A binder at this site has to cover exposed nonpolar side chains while accommodating the charged residues around them. The surface, formed mainly by helices and loops, belongs to the ribosomal protein S18 acetylase RimI from Actinomycetes.

Target sequence: MEIRPRTPADLDACVEALAAVQVADRYPVDWPDDPARWLTPDGVTGAWIAVEDASVLGHVAVTHDGEITRLYVAPSARGCGLATRLLDTVASAVRGPLRLQVSSEGTAAIACYERAGWRRTGSTRATWHNAAGEPALLHHYVSPSPVVSRTPQGSEC

Starting binder, a 93-residue minibinder: HHHHHHQDQQEQDRRRRRRRNSGASAAEELERRIAAIRRQIRILLRLLRRMLRQLANGRGARRRLRRQIRRARRLLRRYRRRLRRAERELESQ

All structures and effects here come from computation, not experiment.

Initially, binder helix 2 lays Ile43 and Leu47 along a target helix, with Arg46 and Arg50 forming salt bridges to target Glu16. Helix 3 meets target Val23 and Trp31. Each mutant is made from the running best and compared with it. Residues belong to the binder unless marked as the target's.

## Mutant 1

Would changing Gln10 to Phe, Gln40 to Phe and Arg82 to Tyr make binding weaker or stronger?

Result: Much stronger, by prediction. In helix 2, Gln40 rests on target Pro35, whereas Phe40 meets target Trp31, plausibly a favorable pairing of aromatic rings. Phe10 in helix 1 finds no steady partner, and Tyr82 in helix 3 gives up the arginine's hydrogen bond to the backbone of target Asp33. The binder shifts, and no single mutation can take the credit. All three carry forward.

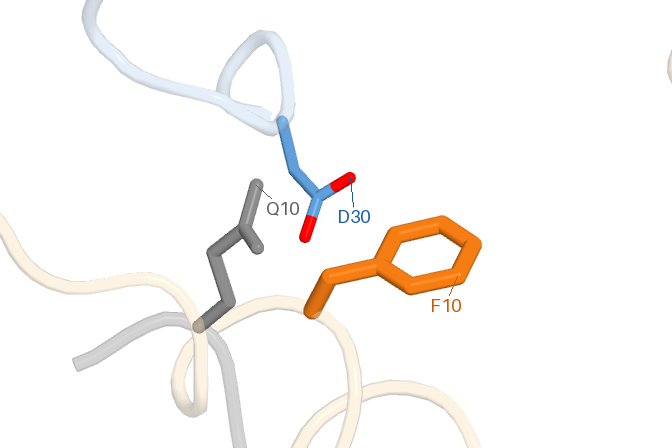
Gln10 to Phe near target Asp30, with the old binder overlaid on the new pose, the old side chain gray, the new orange and target residues blue. The close-ups each come from a single predicted structure, whose polar contacts are dashed; the discussion ignores those that don't recur across predictions.

## Mutant 2

Do Asp13 to Gly and Leu75 to Asn leave binding increased, decreased or unchanged?

Result: Decreased, in the model. Asn75 in helix 3 hydrogen-bonds to target Gln22, which leucine only grazes, but Arg39 loses its salt bridge to target Asp12 and Arg71 its hydrogen bond to the backbone of target Val23. Position 13 has no steady contact either way, though glycine may loosen helix 1.

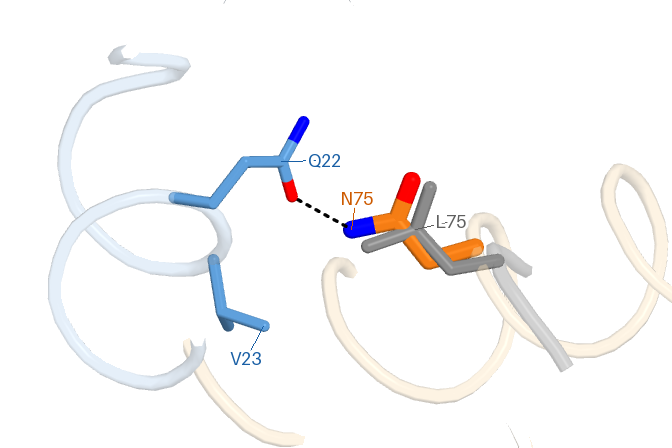
Leu75 to Asn beside target Gln22 and Val23.

## Mutant 3

Are Glu11 to Gln, Gln12 to Asn and Glu31 to Arg expected to increase affinity?

Result: No; a decrease is expected. None of the original residues, in helices 1 and 2, holds the target steadily, and of the replacements only Gln11 brushes it, at target Thr127. These contacts do not explain the loss.

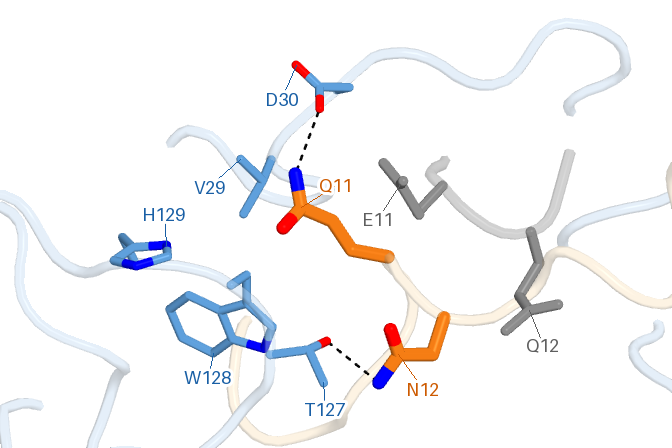
Glu11 to Gln and Gln12 to Asn, overlaid on the new pose near target Asp30, Thr127 and Trp128.

## Mutant 4

Would the mutant with Leu44 to Phe and Tyr79 to Phe bind more weakly or more strongly?

Result: More strongly, the prediction says. Leu44 in helix 2 scarcely reaches target Val23, while Phe44 sits against target Ala19, Val23 and Trp31. In helix 3, Phe79 settles onto target Trp31, which the tyrosine only skims. A larger side chain at 44 and a less polar one at 79 probably suit this hydrophobic patch, though their contributions cannot be separated. Both join the running best.

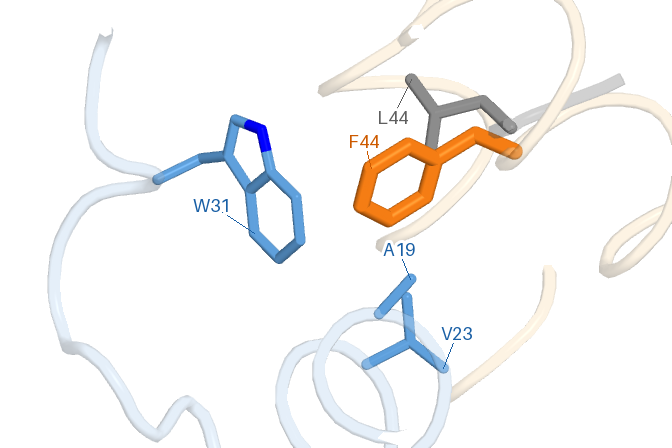
Leu44 to Phe with target Ala19, Val23 and Trp31.

## Mutant 5

Is binding increased, decreased or unchanged by Glu11 to Gln, Arg15 to His and Glu31 to Arg?

Result: About unchanged, as computed. The binder adopts a different pose, where Gln11 gains contact with target Pro28 and Val29. Positions 15 and 31 still lack steady partners. The running best stays.

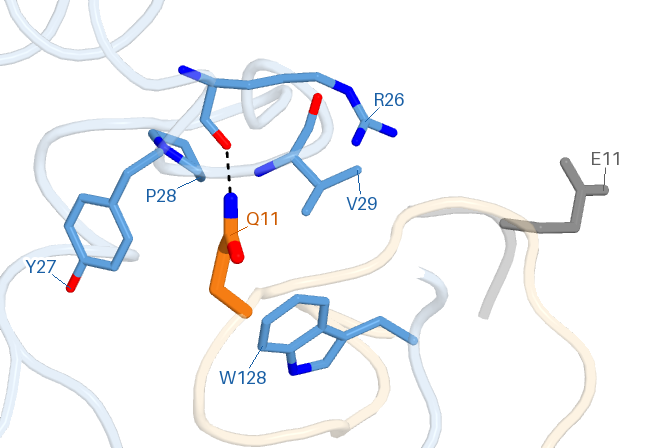
Glu11 to Gln, overlaid on the new pose near target Pro28 and Val29.

## Mutant 6

Should Glu11 to Gln with Leu45 to Arg raise affinity?

Result: No; no real change is expected. Gln11 gains contact with target Pro28. Neither residue at position 45 in helix 2 engages the target, which may be why a charge is tolerated there. Neither mutation is kept.

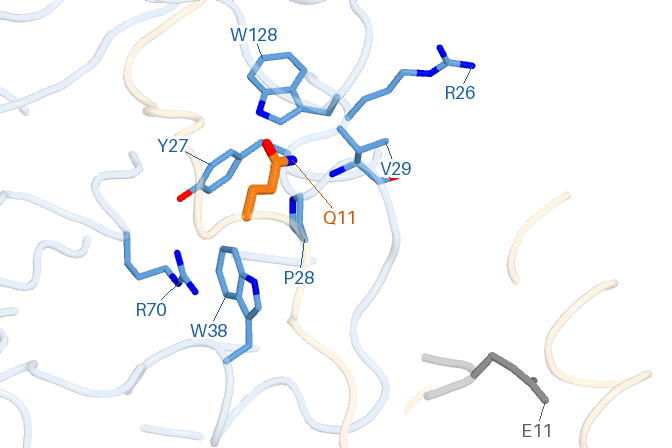
Glu11 to Gln, overlaid on the new pose near target Tyr27, Pro28 and Val29.

## Mutant 7

Would Phe10 to Ala with Ala72 to Tyr weaken or strengthen binding?

Result: A large weakening is predicted. In the running best, Phe10 lies against target Asp33, and Ala72 in helix 3 just reaches target Val23. The mutant cannot be placed reliably, so its contacts are unknown. Lost packing at 10 and crowding at 72 are both possible causes.

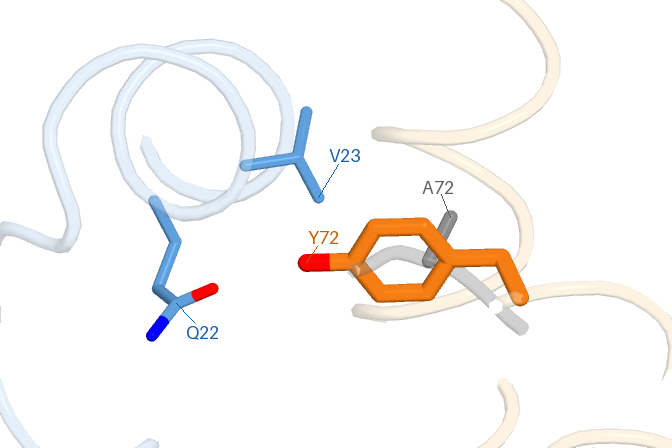
Ala72 to Tyr, laid onto the earlier design's pose beside target Gln22 and Val23.

## Mutant 8

Do His6 to Gln and Glu11 to Gln increase binding, decrease it or leave it unchanged?

Result: Predicted binding is about unchanged. His6 in helix 1 leans on target Trp38, while neither new glutamine has a steady partner. That histidine contact therefore seems dispensable, but the running best stays.

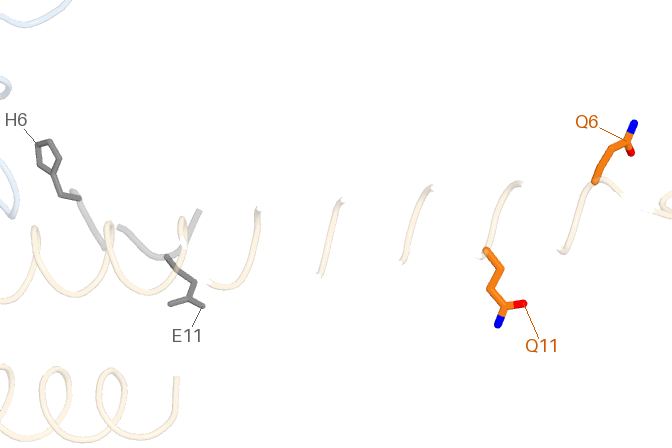
His6 to Gln and Glu11 to Gln, overlaid on the new pose with no target residue close enough to draw.

## Mutant 9

Are His5 to Glu and Tyr82 to Gln expected to improve affinity?

Result: No; roughly equal affinity is expected. His5, in the N-terminal loop, brushes target Trp128 and His129. Glu5 instead lies near target Glu67, a pairing of like charges with no evident net cost. Position 82 has no steady contact before or after. Neither mutation is kept.

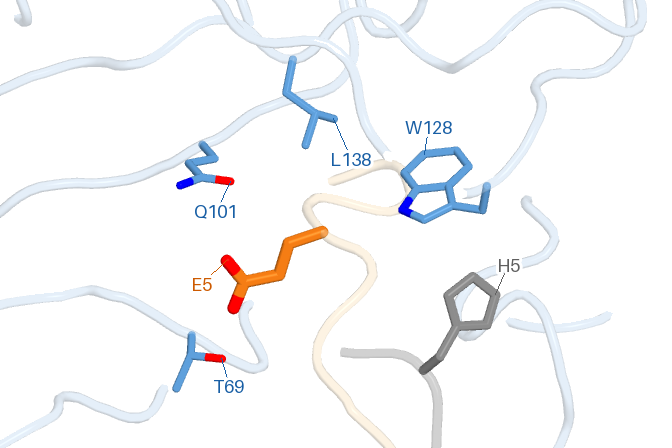
His5 to Glu, overlaid on the new pose near target Thr69, Gln101 and Trp128.

## Mutant 10

Would His4 to Arg, Phe10 to Pro and Arg71 to Lys give weaker or stronger binding?

Result: Much weaker, in the model. Lys71 still touches target Val23 but loses the arginine's hydrogen bond to that backbone and its contact with target Arg26. Pro10 lets go of target Asp33 and may distort helix 1. Loop position 4 gains only glancing contact with target Asp25 and Tyr27.

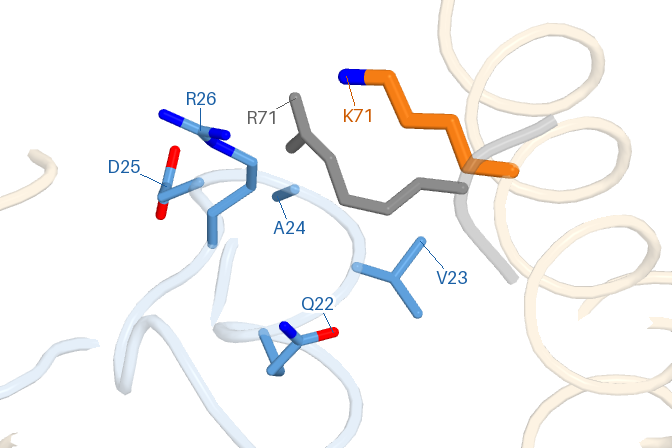
Arg71 to Lys beside target Val23, Ala24 and Arg26.

## Mutant 11

Is binding increased, decreased or unchanged after Ile43 to Thr and Phe44 to Tyr?

Result: Greatly decreased, by prediction. The smaller Thr43 only grazes target Glu16, against which isoleucine packs. Tyr44 keeps the ring's partners and adds a hydrogen bond to target Gln22, yet Phe79 leaves target Trp31, and Phe40 leaves target Asp33 and Pro35. Hydroxyl groups may fit poorly in this nonpolar cluster.

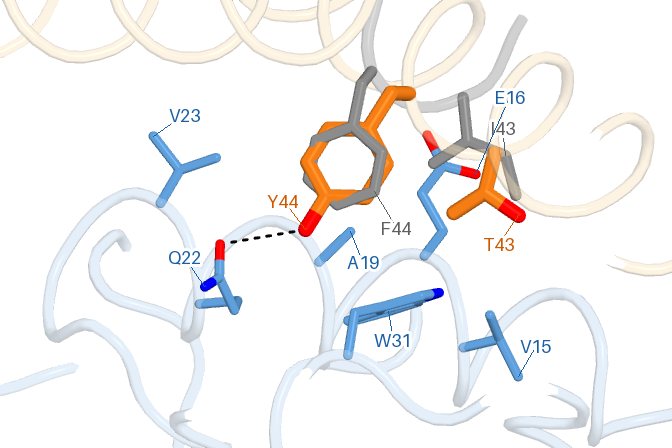
Ile43 to Thr and Phe44 to Tyr with target Glu16, Ala19, Gln22 and Trp31.

## Mutant 12

Should His2 to Met with Ile43 to Tyr increase affinity?

Result: No; a large decrease is expected. Met2 loses the histidine's contact with target Tyr27, and Tyr43 only skims target Glu16 and Ala20. Phe40 moves onto target Glu16, while Phe44 parts from target Trp31. The bulky tyrosine may be displacing helix 2.

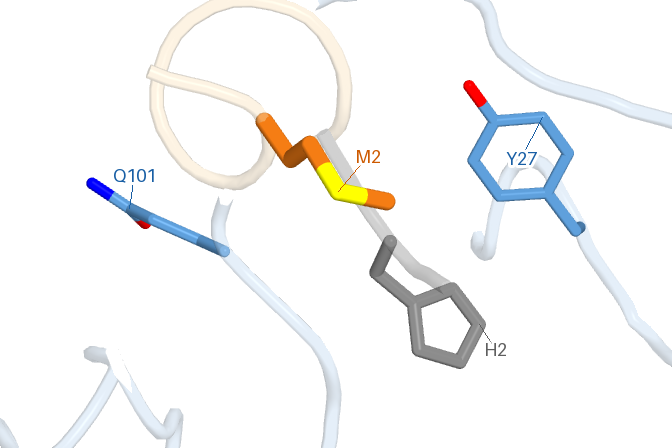
His2 to Met, overlaid on the new pose near target Tyr27 and Gln101.

## Mutant 13

Would Phe10 to Tyr with Phe79 to Ile make a weaker or a stronger binder?

Result: A much weaker one, as computed. Tyr10 trades target Asp33 for target Pro32 and Trp38, and Phe40 loses target Asp33 and Pro35. Ile79 hardly reaches target Trp31, suggesting that a short, branched side chain cannot replace the ring.

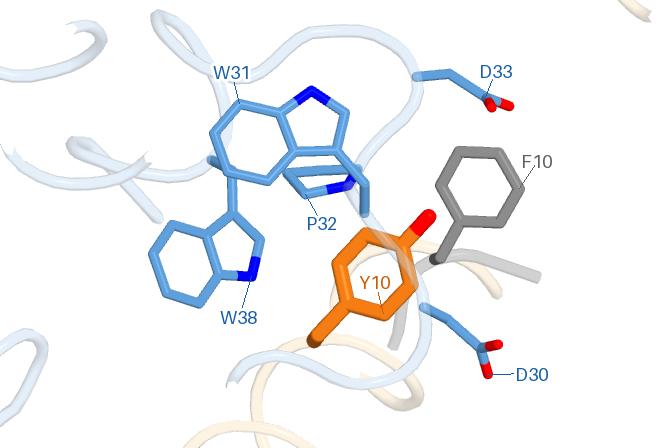
Phe10 to Tyr, overlaid on the new pose near target Pro32, Asp33 and Trp38.

## Mutant 14

Do Phe10 to Arg and Phe79 to Pro leave binding increased, decreased or unchanged?

Result: Decreased, in the prediction. The binder sits differently, with position 10 off target Asp33 and position 79 off target Trp31. Arg10 forms no steady salt bridge despite its charge, and proline may disrupt helix 3.

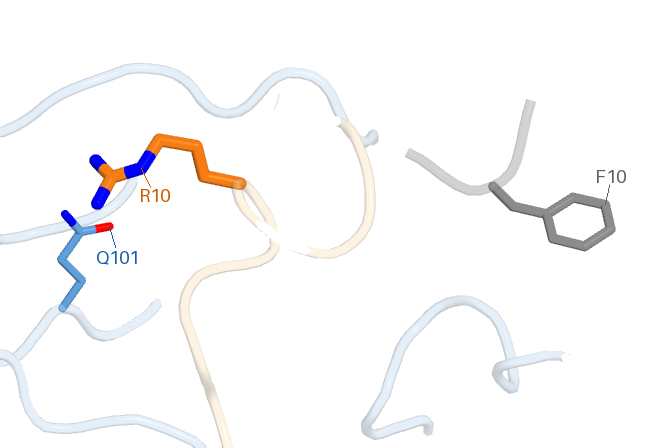
Phe10 to Arg, overlaid on the new pose near target Gln101.

## Mutant 15

Are Phe44 to Tyr and Leu47 to Ala expected to raise affinity?

Result: No; a large drop is expected. In the running best, Phe44 and Leu47 together cover target Ala19, Ala20, Val23 and Trp31. No dependable arrangement emerges for the mutant, but shortening the leucine and adding a hydroxyl nearby plausibly spoils that hydrophobic cover.

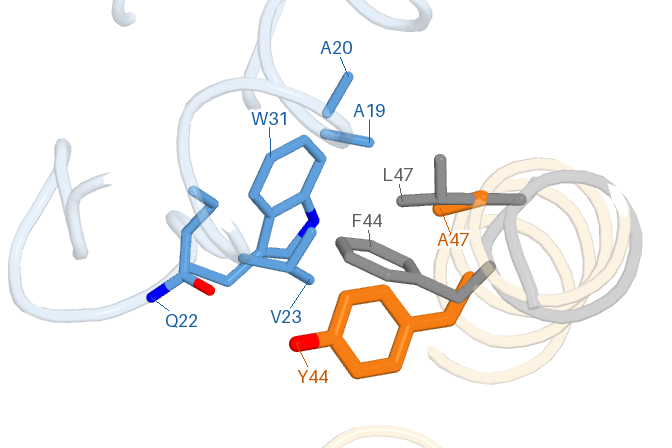
Phe44 to Tyr and Leu47 to Ala, laid onto the earlier design's pose with target Ala19, Ala20, Val23 and Trp31.

## What this target wants

The overall best is mutant 4, predicted to bind far better than the start. It carries Gln10 to Phe, Gln40 to Phe, Leu44 to Phe, Tyr79 to Phe and Arg82 to Tyr, and its interface is modelled with confidence.

Final sequence: HHHHHHQDQFEQDRRRRRRRNSGASAAEELERRIAAIRRFIRIFLRLLRRMLRQLANGRGARRRLRRQIRRARRLLRRFRRYLRRAERELESQ

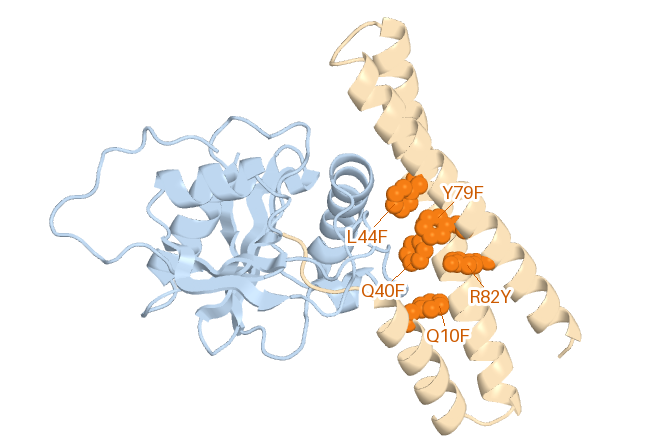
The final complex, with the target pale blue, the binder pale orange and side chains that differ from the start as orange spheres.

The predictions favor a hydrophobic center: Phe40, Phe44 and Phe79 around target Trp31, with Phe44, Leu47 and Met51 over target Val23. Beside it, they favor a medium-sized nonpolar residue at 43 and phenylalanine at 10. At the rim, the best design keeps Arg46 paired with target Glu16 and Arg71 hydrogen-bonded to the backbone of target Val23. Positions 5, 6, 11, 15, 45 and 82 appear more tolerant.

Because mutations come in groups, blame for any one is an inference. Still, the predictions argue against hydroxyl groups at 43 and 44, smaller side chains at 47 and 79, bulk at 72, and proline within the helices. They also favor preserving the existing interface over gaining a hydrogen bond to target Gln22.